How does a small helical protein hold a surface where greasy side chains lie among charged ones? It has to cover leucines and aromatic rings while leaving the neighbouring charges either a partner or access to water. That is the problem posed by our target, an antitoxin VbhA domain-containing protein from Cyanobacteriota.

Here is the target: MKISRPNAKNPTAEEIRELEKLKATIERATADGKVTRQELETIKALEWADGKISVQELELYRTLILEKIEKGELEYEW

And here is the starting minibinder, 75 residues long: SPAENARLLRELADAELQVLKLRKSGSGEKVRDYYDRHIRIFRKNYDSLSDDEKAVVDESIARMRAIVDRVIAAQ

This is the structural model for those sequences.
């Protein structure tokens, strides 16, 4: 899937690989339509590795987790 | 600083999740009060953010505001 926004820079090959790893981790954690608090913390730790987070990683988190919780497509353990 | 900017973005992600939690309560007042209190934090260092970071902040604020508006409209 192409990730593109007018204000985002094009990612490097290494950044694409890291985004694909993050996406796969999120998809595995959310496959049953639920995400636990522990799973979300693991995902956030992946995003904040080395004390940095890219705009593209935040957008994956927003679209694959937060937006789905908002729409009722994903259930989160509060 | 880059560290402060990263912390701000992390706080935004946490705030979006908290807004979704408060939406479950069904109280427009609770969601609006949380949003109003925390919007000032997100604007504190806004001018020092990169253009890409500003876009993330703008979108996060817009999403939270839309949730607040929908809960209030529904009550």
């Amino acid at each position: 899937m192409k990730i593109s926004r007018p204000n985002a820079k094009n990612p490097t090959a290494e950044e694409i690989r890291e985004l694909e790893k993050l996406k796969a981790t999120i998809e595995r954690a959310t496959a049953d339509g639920k995400v636990t608090r522990q799973e979300l913390e693991t995902i956030k730790a992946l995003e904040w590795a080395d004390g940095k987070i890219s705009v593209q990683e935040l957008e994956l988190y927003r679209t694959l987790i937060l937006e789905k919780i908002e729409k009722g497509e994903l259930e989160y353990e509060w | 600083s880059p560290a402060e900017n990263a912390r701000l973005l992390r706080e935004l992600a946490d705030a979006e999740l908290q807004v979704l939690k408060l939406r479950k309560s069904g109280s427009g007042e609770k969601v609006r009060d949380y949003y109003d209190r925390h919007i000032r934090i997100f604007r504190k260092n806004y001018d020092s953010l990169s253009d890409d970071e500003k876009a993330v902040v703008d979108e996060s604020i817009a999403r939270m505001r839309a949730i607040v508006d929908r809960v209030i409209a529904a009550q």

Every structure, and every verdict on whether a change strengthens, weakens or preserves binding, is computed rather than measured. Each design alters the binder and is compared with the current lead, initially this starting sequence.

Can you tell me whether A13G affects binding? It doesn't appear to in the prediction, so alanine stays. In the binder's first helix, A13 rests against target Y61, whereas glycine only grazes target L58, Y61 and L66. The methyl group seems to contribute little.

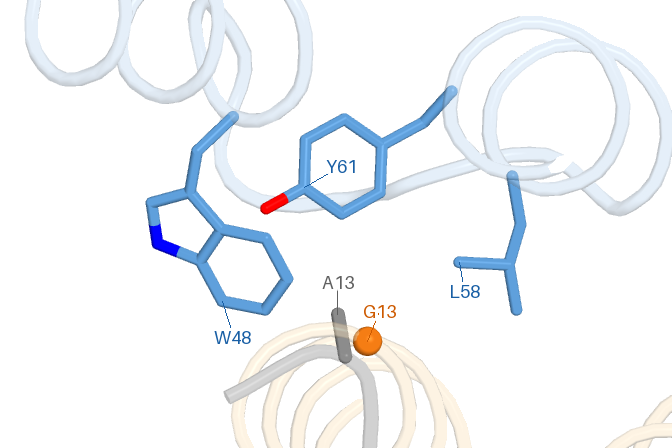
A13G, with the old side chain in gray, the new residue in orange and target W48, L58 and Y61 in blue. Only one of the repeated predictions is pictured each time, with dashes for its possible hydrogen bonds; the description keeps to bonds found in a majority of the models.

Is binding preserved, improved or reduced following E59D? It is predicted to improve, and this becomes the current lead. The binder's glutamate, in the third helix, forms a salt bridge with target R62 but lies near the target's own E59. Aspartate, one carbon shorter, keeps the bridge without that close approach, which plausibly relieves repulsion.

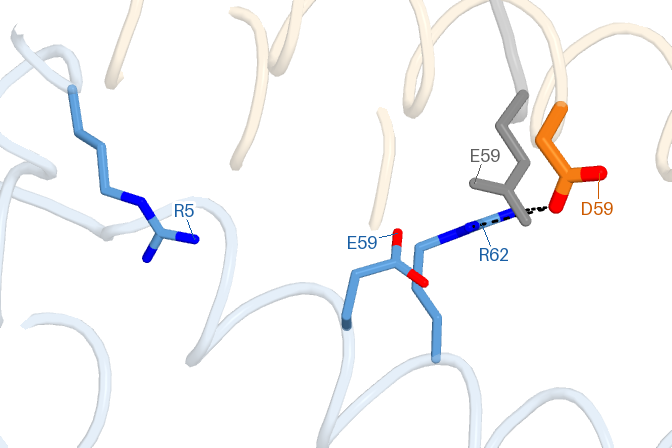
E59D beside target R5, E59 and R62.

Is it true, as my colleague thinks, that V56M binds more poorly? Yes, the prediction agrees, and we keep valine. V56, in the third helix, touches target L58, E59 and R62. Methionine keeps these and adds target V55, so the contacts don't explain the decline.

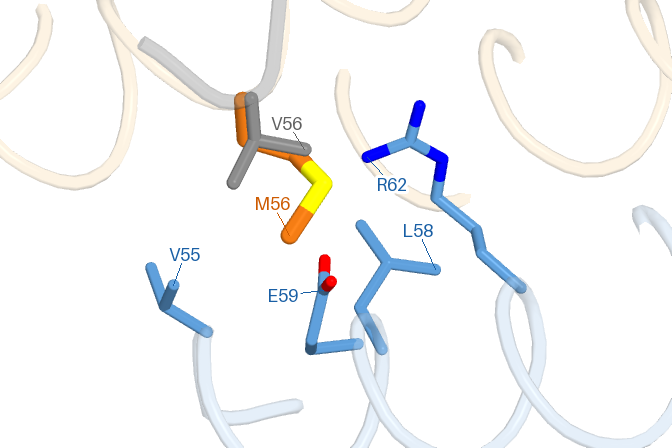
V56M among target V55, L58, E59 and R62.

Does the Y46F design lose affinity? No, computed affinity is preserved, and the current lead stands. Neither ring at this second-helix position makes lasting contact with the target, which may be why the hydroxyl is dispensable.

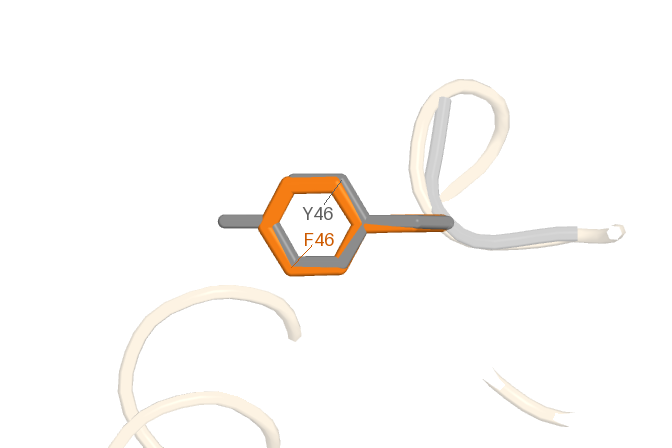
Y46F, with no target residue near enough to draw.

Can you tell me whether V56Y alters binding? Not appreciably in the model, so valine remains. Tyrosine still lies against target L58 and R62, gives up target E59 and adds a backbone hydrogen bond with R62. Since this large ring is tolerated, bulk alone is unlikely to explain methionine's result.

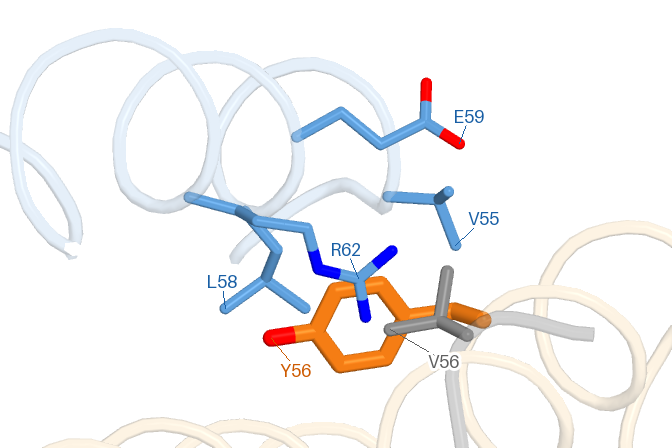
V56Y with target V55, L58, E59 and R62.

Does L17D preserve, improve or reduce binding? It greatly reduces predicted binding and is discarded. L17, in the first helix, nestles among target L40, L66, Y76 and W78. With aspartate, the binder cannot be placed reliably on the target, probably because burying a charge among those hydrophobic groups is costly.

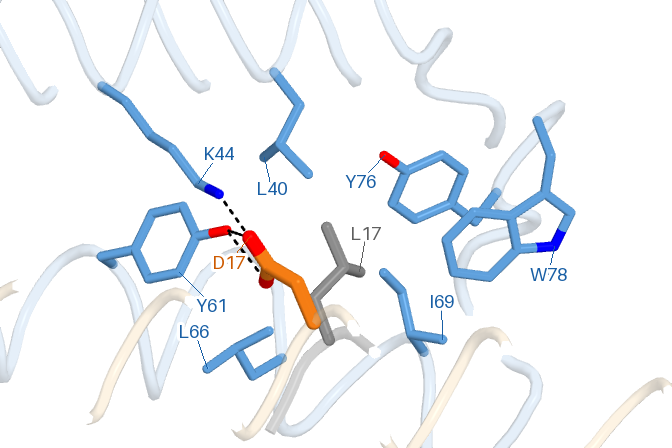
L17D amid target residues including L40, L66, Y76 and W78.

Would you agree with my colleague that N45L weakens binding? No, modelled binding is comparable, and the change is not kept. Neither asparagine nor leucine steadily reaches the target from this spot in the second helix.

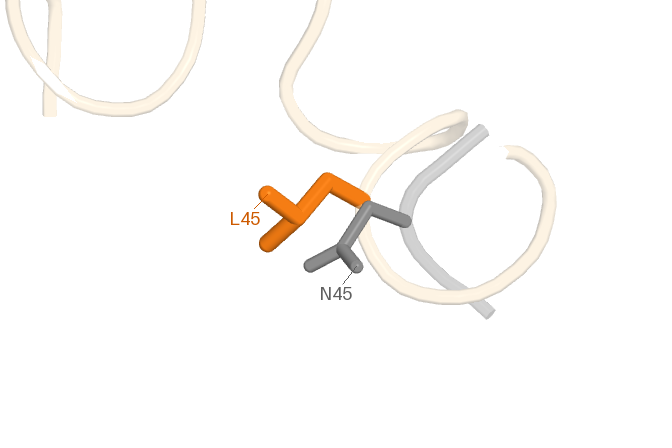
N45L, with no target residue close enough to show.

Does L20Y+V56E+R63K lose affinity? Yes, a large loss is predicted, and we drop all three. In the current lead, first-helix L20 meets target L66, I69, E70 and W78, V56 lies against target E59, and third-helix R63 pairs with target E67. The altered binder has no dependable docked arrangement. Crowding by tyrosine or repulsion between glutamates could contribute, but we cannot separate the causes.

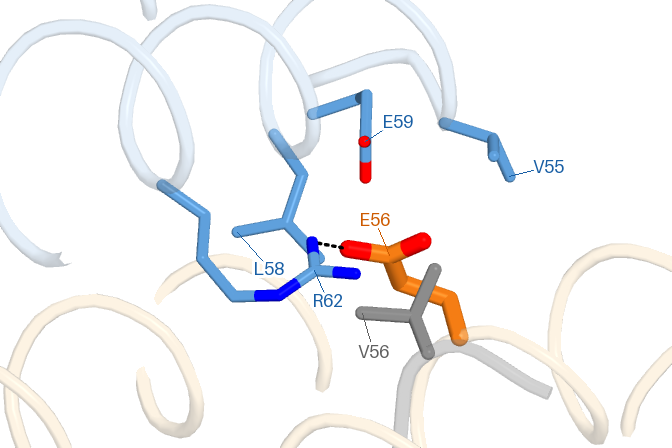
V56E, one of the combined changes, near target V55, L58, E59 and R62.

Can you say whether S60T affects binding? It seems to: predicted binding weakens, so serine stays. In the current lead, S60 on the third helix only brushes target R62. Threonine forms a hydrogen bond with it, while elsewhere binder K21 comes near the like-charged target R37. That repulsion, or the added bulk, may outweigh the bond.

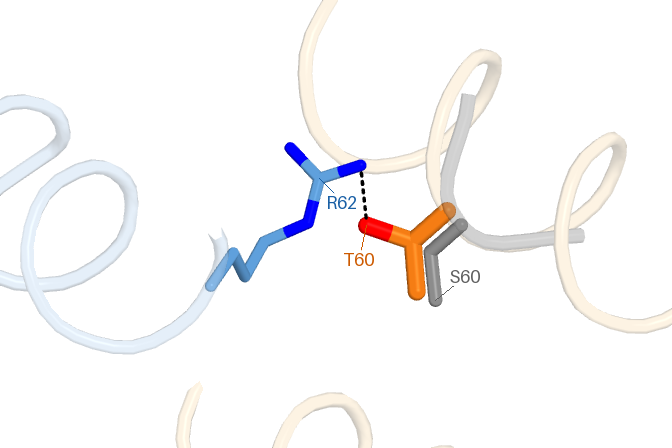
S60T next to target R62.

Is binding preserved, improved or reduced after L9V? Sharply reduced, by the computation, and we retain leucine. L9, in the first helix, leans on target L58; valine meets target I53 instead. Binder L20 also loses target W78, and binder D59 approaches target E59. The shorter side chain may let the whole binder settle differently.

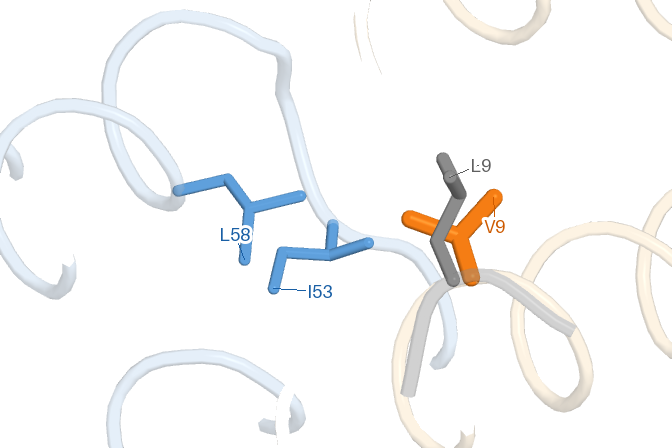
L9V with target I53 and L58.

Is my colleague justified in expecting poorer binding from R10F? Yes, modelled binding falls, and arginine stays. R10, in the first helix, lies against target W48. Phenylalanine keeps that contact and adds target K44 and I53. Perhaps a positive charge beside the tryptophan ring is worth more than extra hydrophobic contact.

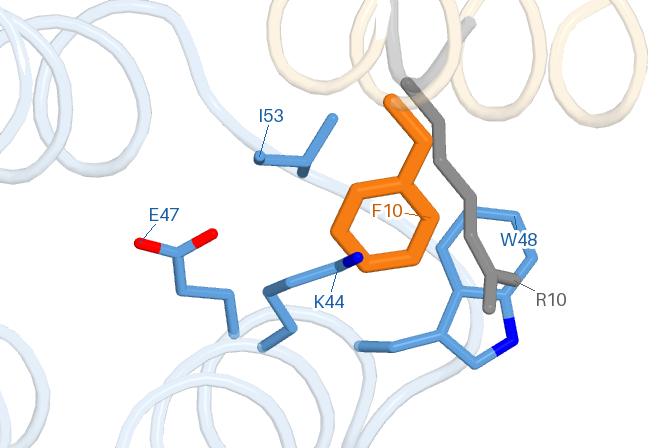
R10F beside target K44, E47, W48 and I53.

Does S60E cost affinity? Yes, a great deal in the prediction, so it is set aside. Where serine hardly reaches target R62, glutamate presses against it and forms a salt bridge. But binder E16 now sits near target E70, and binder D52 loses target V55. As with threonine, a larger residue here may disturb the surrounding fit.

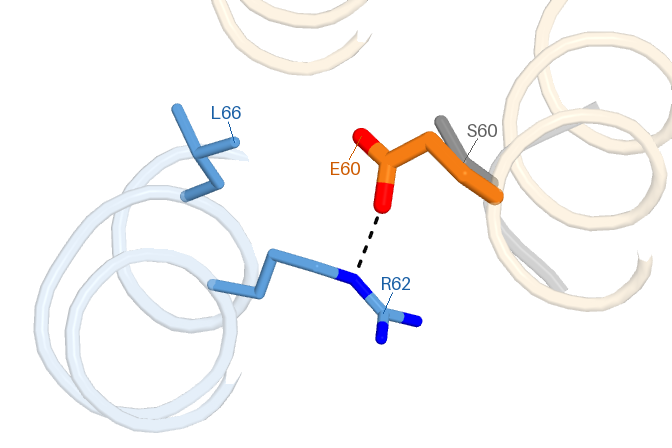
S60E with target R62 and L66.

Can you tell me whether R10L makes a difference? It seems to: computed binding weakens, and the current lead holds. Leucine retains arginine's contact with target W48 and adds target I53, while binder L20 loses target W78. Aromatic and aliphatic replacements both fall short, suggesting that arginine's charged tip matters.

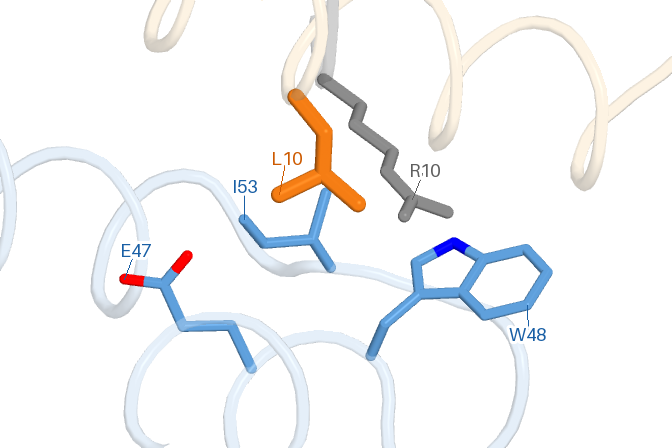
R10L near target E47, W48 and I53.

Is binding preserved, improved or reduced following R10Y+D14G+K24G? It is predicted to be much reduced, and none is kept. These first-helix changes remove the arginine at target W48, the aspartate bridging to target K44 and the lysine against target W78. No trustworthy complex emerges. The glycines may also loosen the helix, but no single change can be blamed.

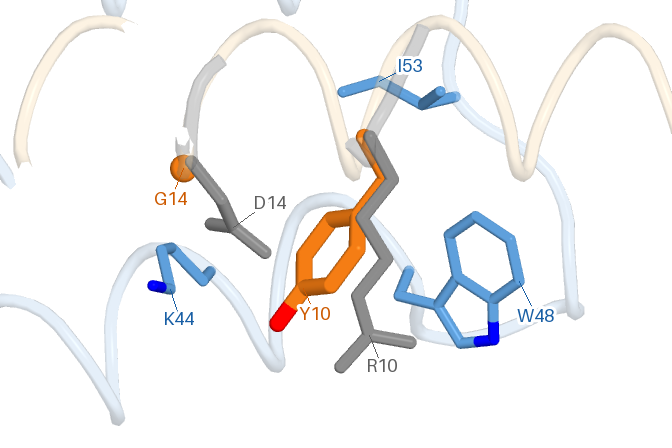
R10Y and D14G with target K44, W48 and I53.

Is it true, as my colleague suspects, that L20F binds more poorly? Yes, far more poorly in the model, so leucine remains. L20 fits among target L66, I69, E70 and W78, whereas phenylalanine leaves the binder's placement uncertain. A rigid ring may not fit here, which is consistent with the earlier design containing L20Y.

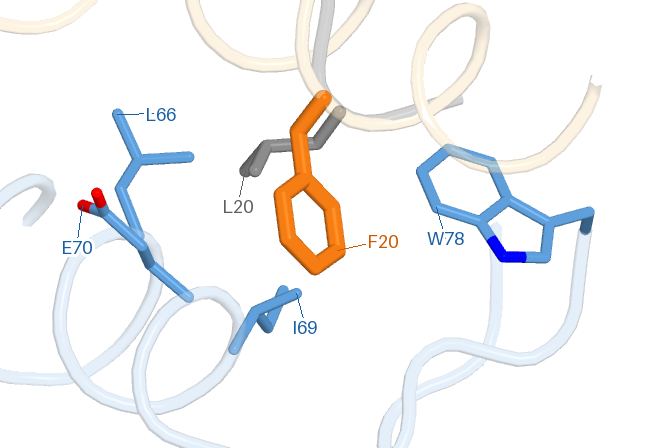
L20F among target L66, I69, E70 and W78.

Does A13G+I39V+N45R lose affinity? No, it gains predicted affinity and becomes the current lead. Glycine again trades alanine's contact with target Y61 for a light touch, while second-helix positions 39 and 45 have no stable target contact before or after. Binder L9 and V56 both pick up target V55, suggesting a subtle reseating. A13G alone was neutral on the starting binder, and we can credit only the combination.

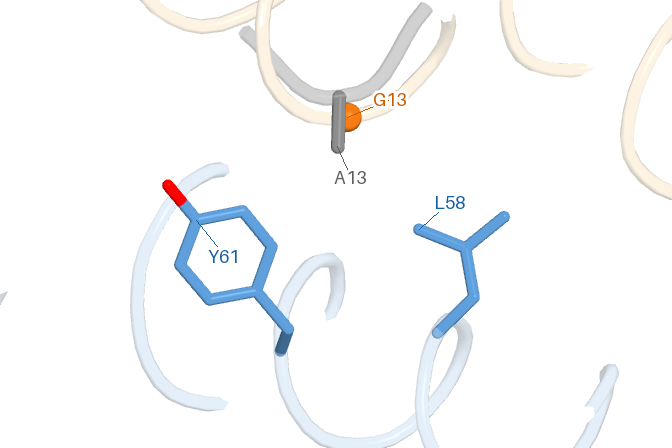
A13G, one of the combined changes, beside target L58 and Y61.

Can you say whether R63L affects binding? It seems to: predicted binding weakens greatly, and arginine stays. Binder R63 forms a salt bridge with target E67 despite lying near target R62. Leucine touches target E70 instead, while binder L9 loses target V55 and binder V56 loses target E59 and R62. The bridge probably helps position the third helix.

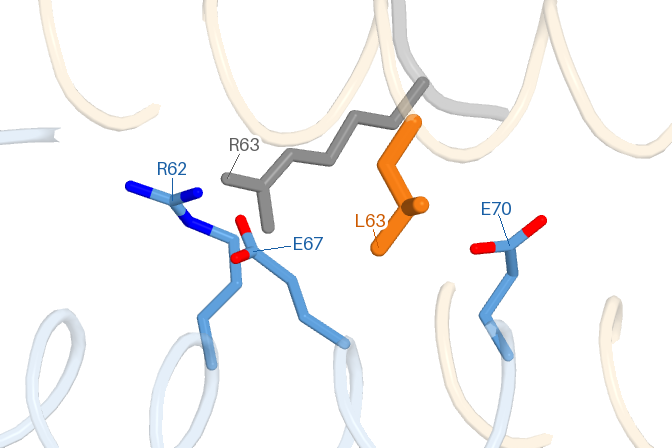
R63L with target R62, E67 and E70.

The best design overall carries A13G+I39V+N45R+E59D and is predicted to bind far better than the start: SPAENARLLRELGDAELQVLKLRKSGSGEKVRDYYDRHVRIFRKRYDSLSDDEKAVVDDSIARMRAIVDRVIAAQ

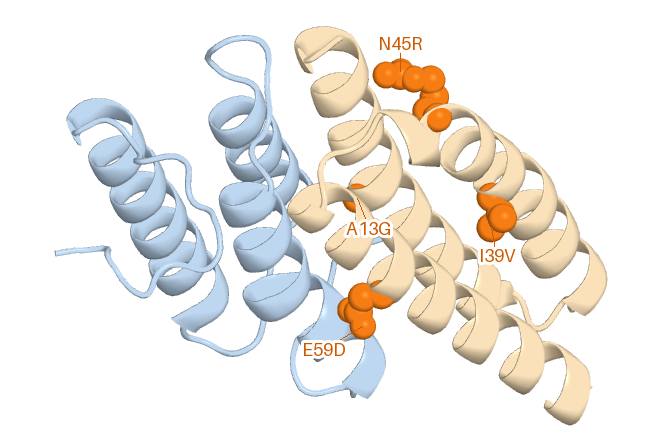
The final complex, with the target pale blue, the binder pale orange and side chains that differ from the start as orange spheres.

So what does this target want? On the binder's first helix, the predictions favor leucines: L9 at target V55 and L58, L17 among target L40, L66, Y76 and W78, and L20 beside target L66 and I69. They prefer arginine at position 10, against target W48. Binder D14 and E16 bridge to target K44 and R62, though neither is tested alone.

On the third helix, they favor a short acid at 59 for target R62, a small serine at 60 and arginine at 63 for target E67. Position 56 accepts valine or tyrosine better than methionine. Binder G13, V39 and R45 are favored as a set.

The predictions argue against shortening L9, putting an acid at 17, placing a ring at 20, enlarging S60 or making R10 or R63 hydrophobic. An added contact, even a salt bridge, is no guarantee of stronger predicted binding, so always ask what happens to the rest of the interface.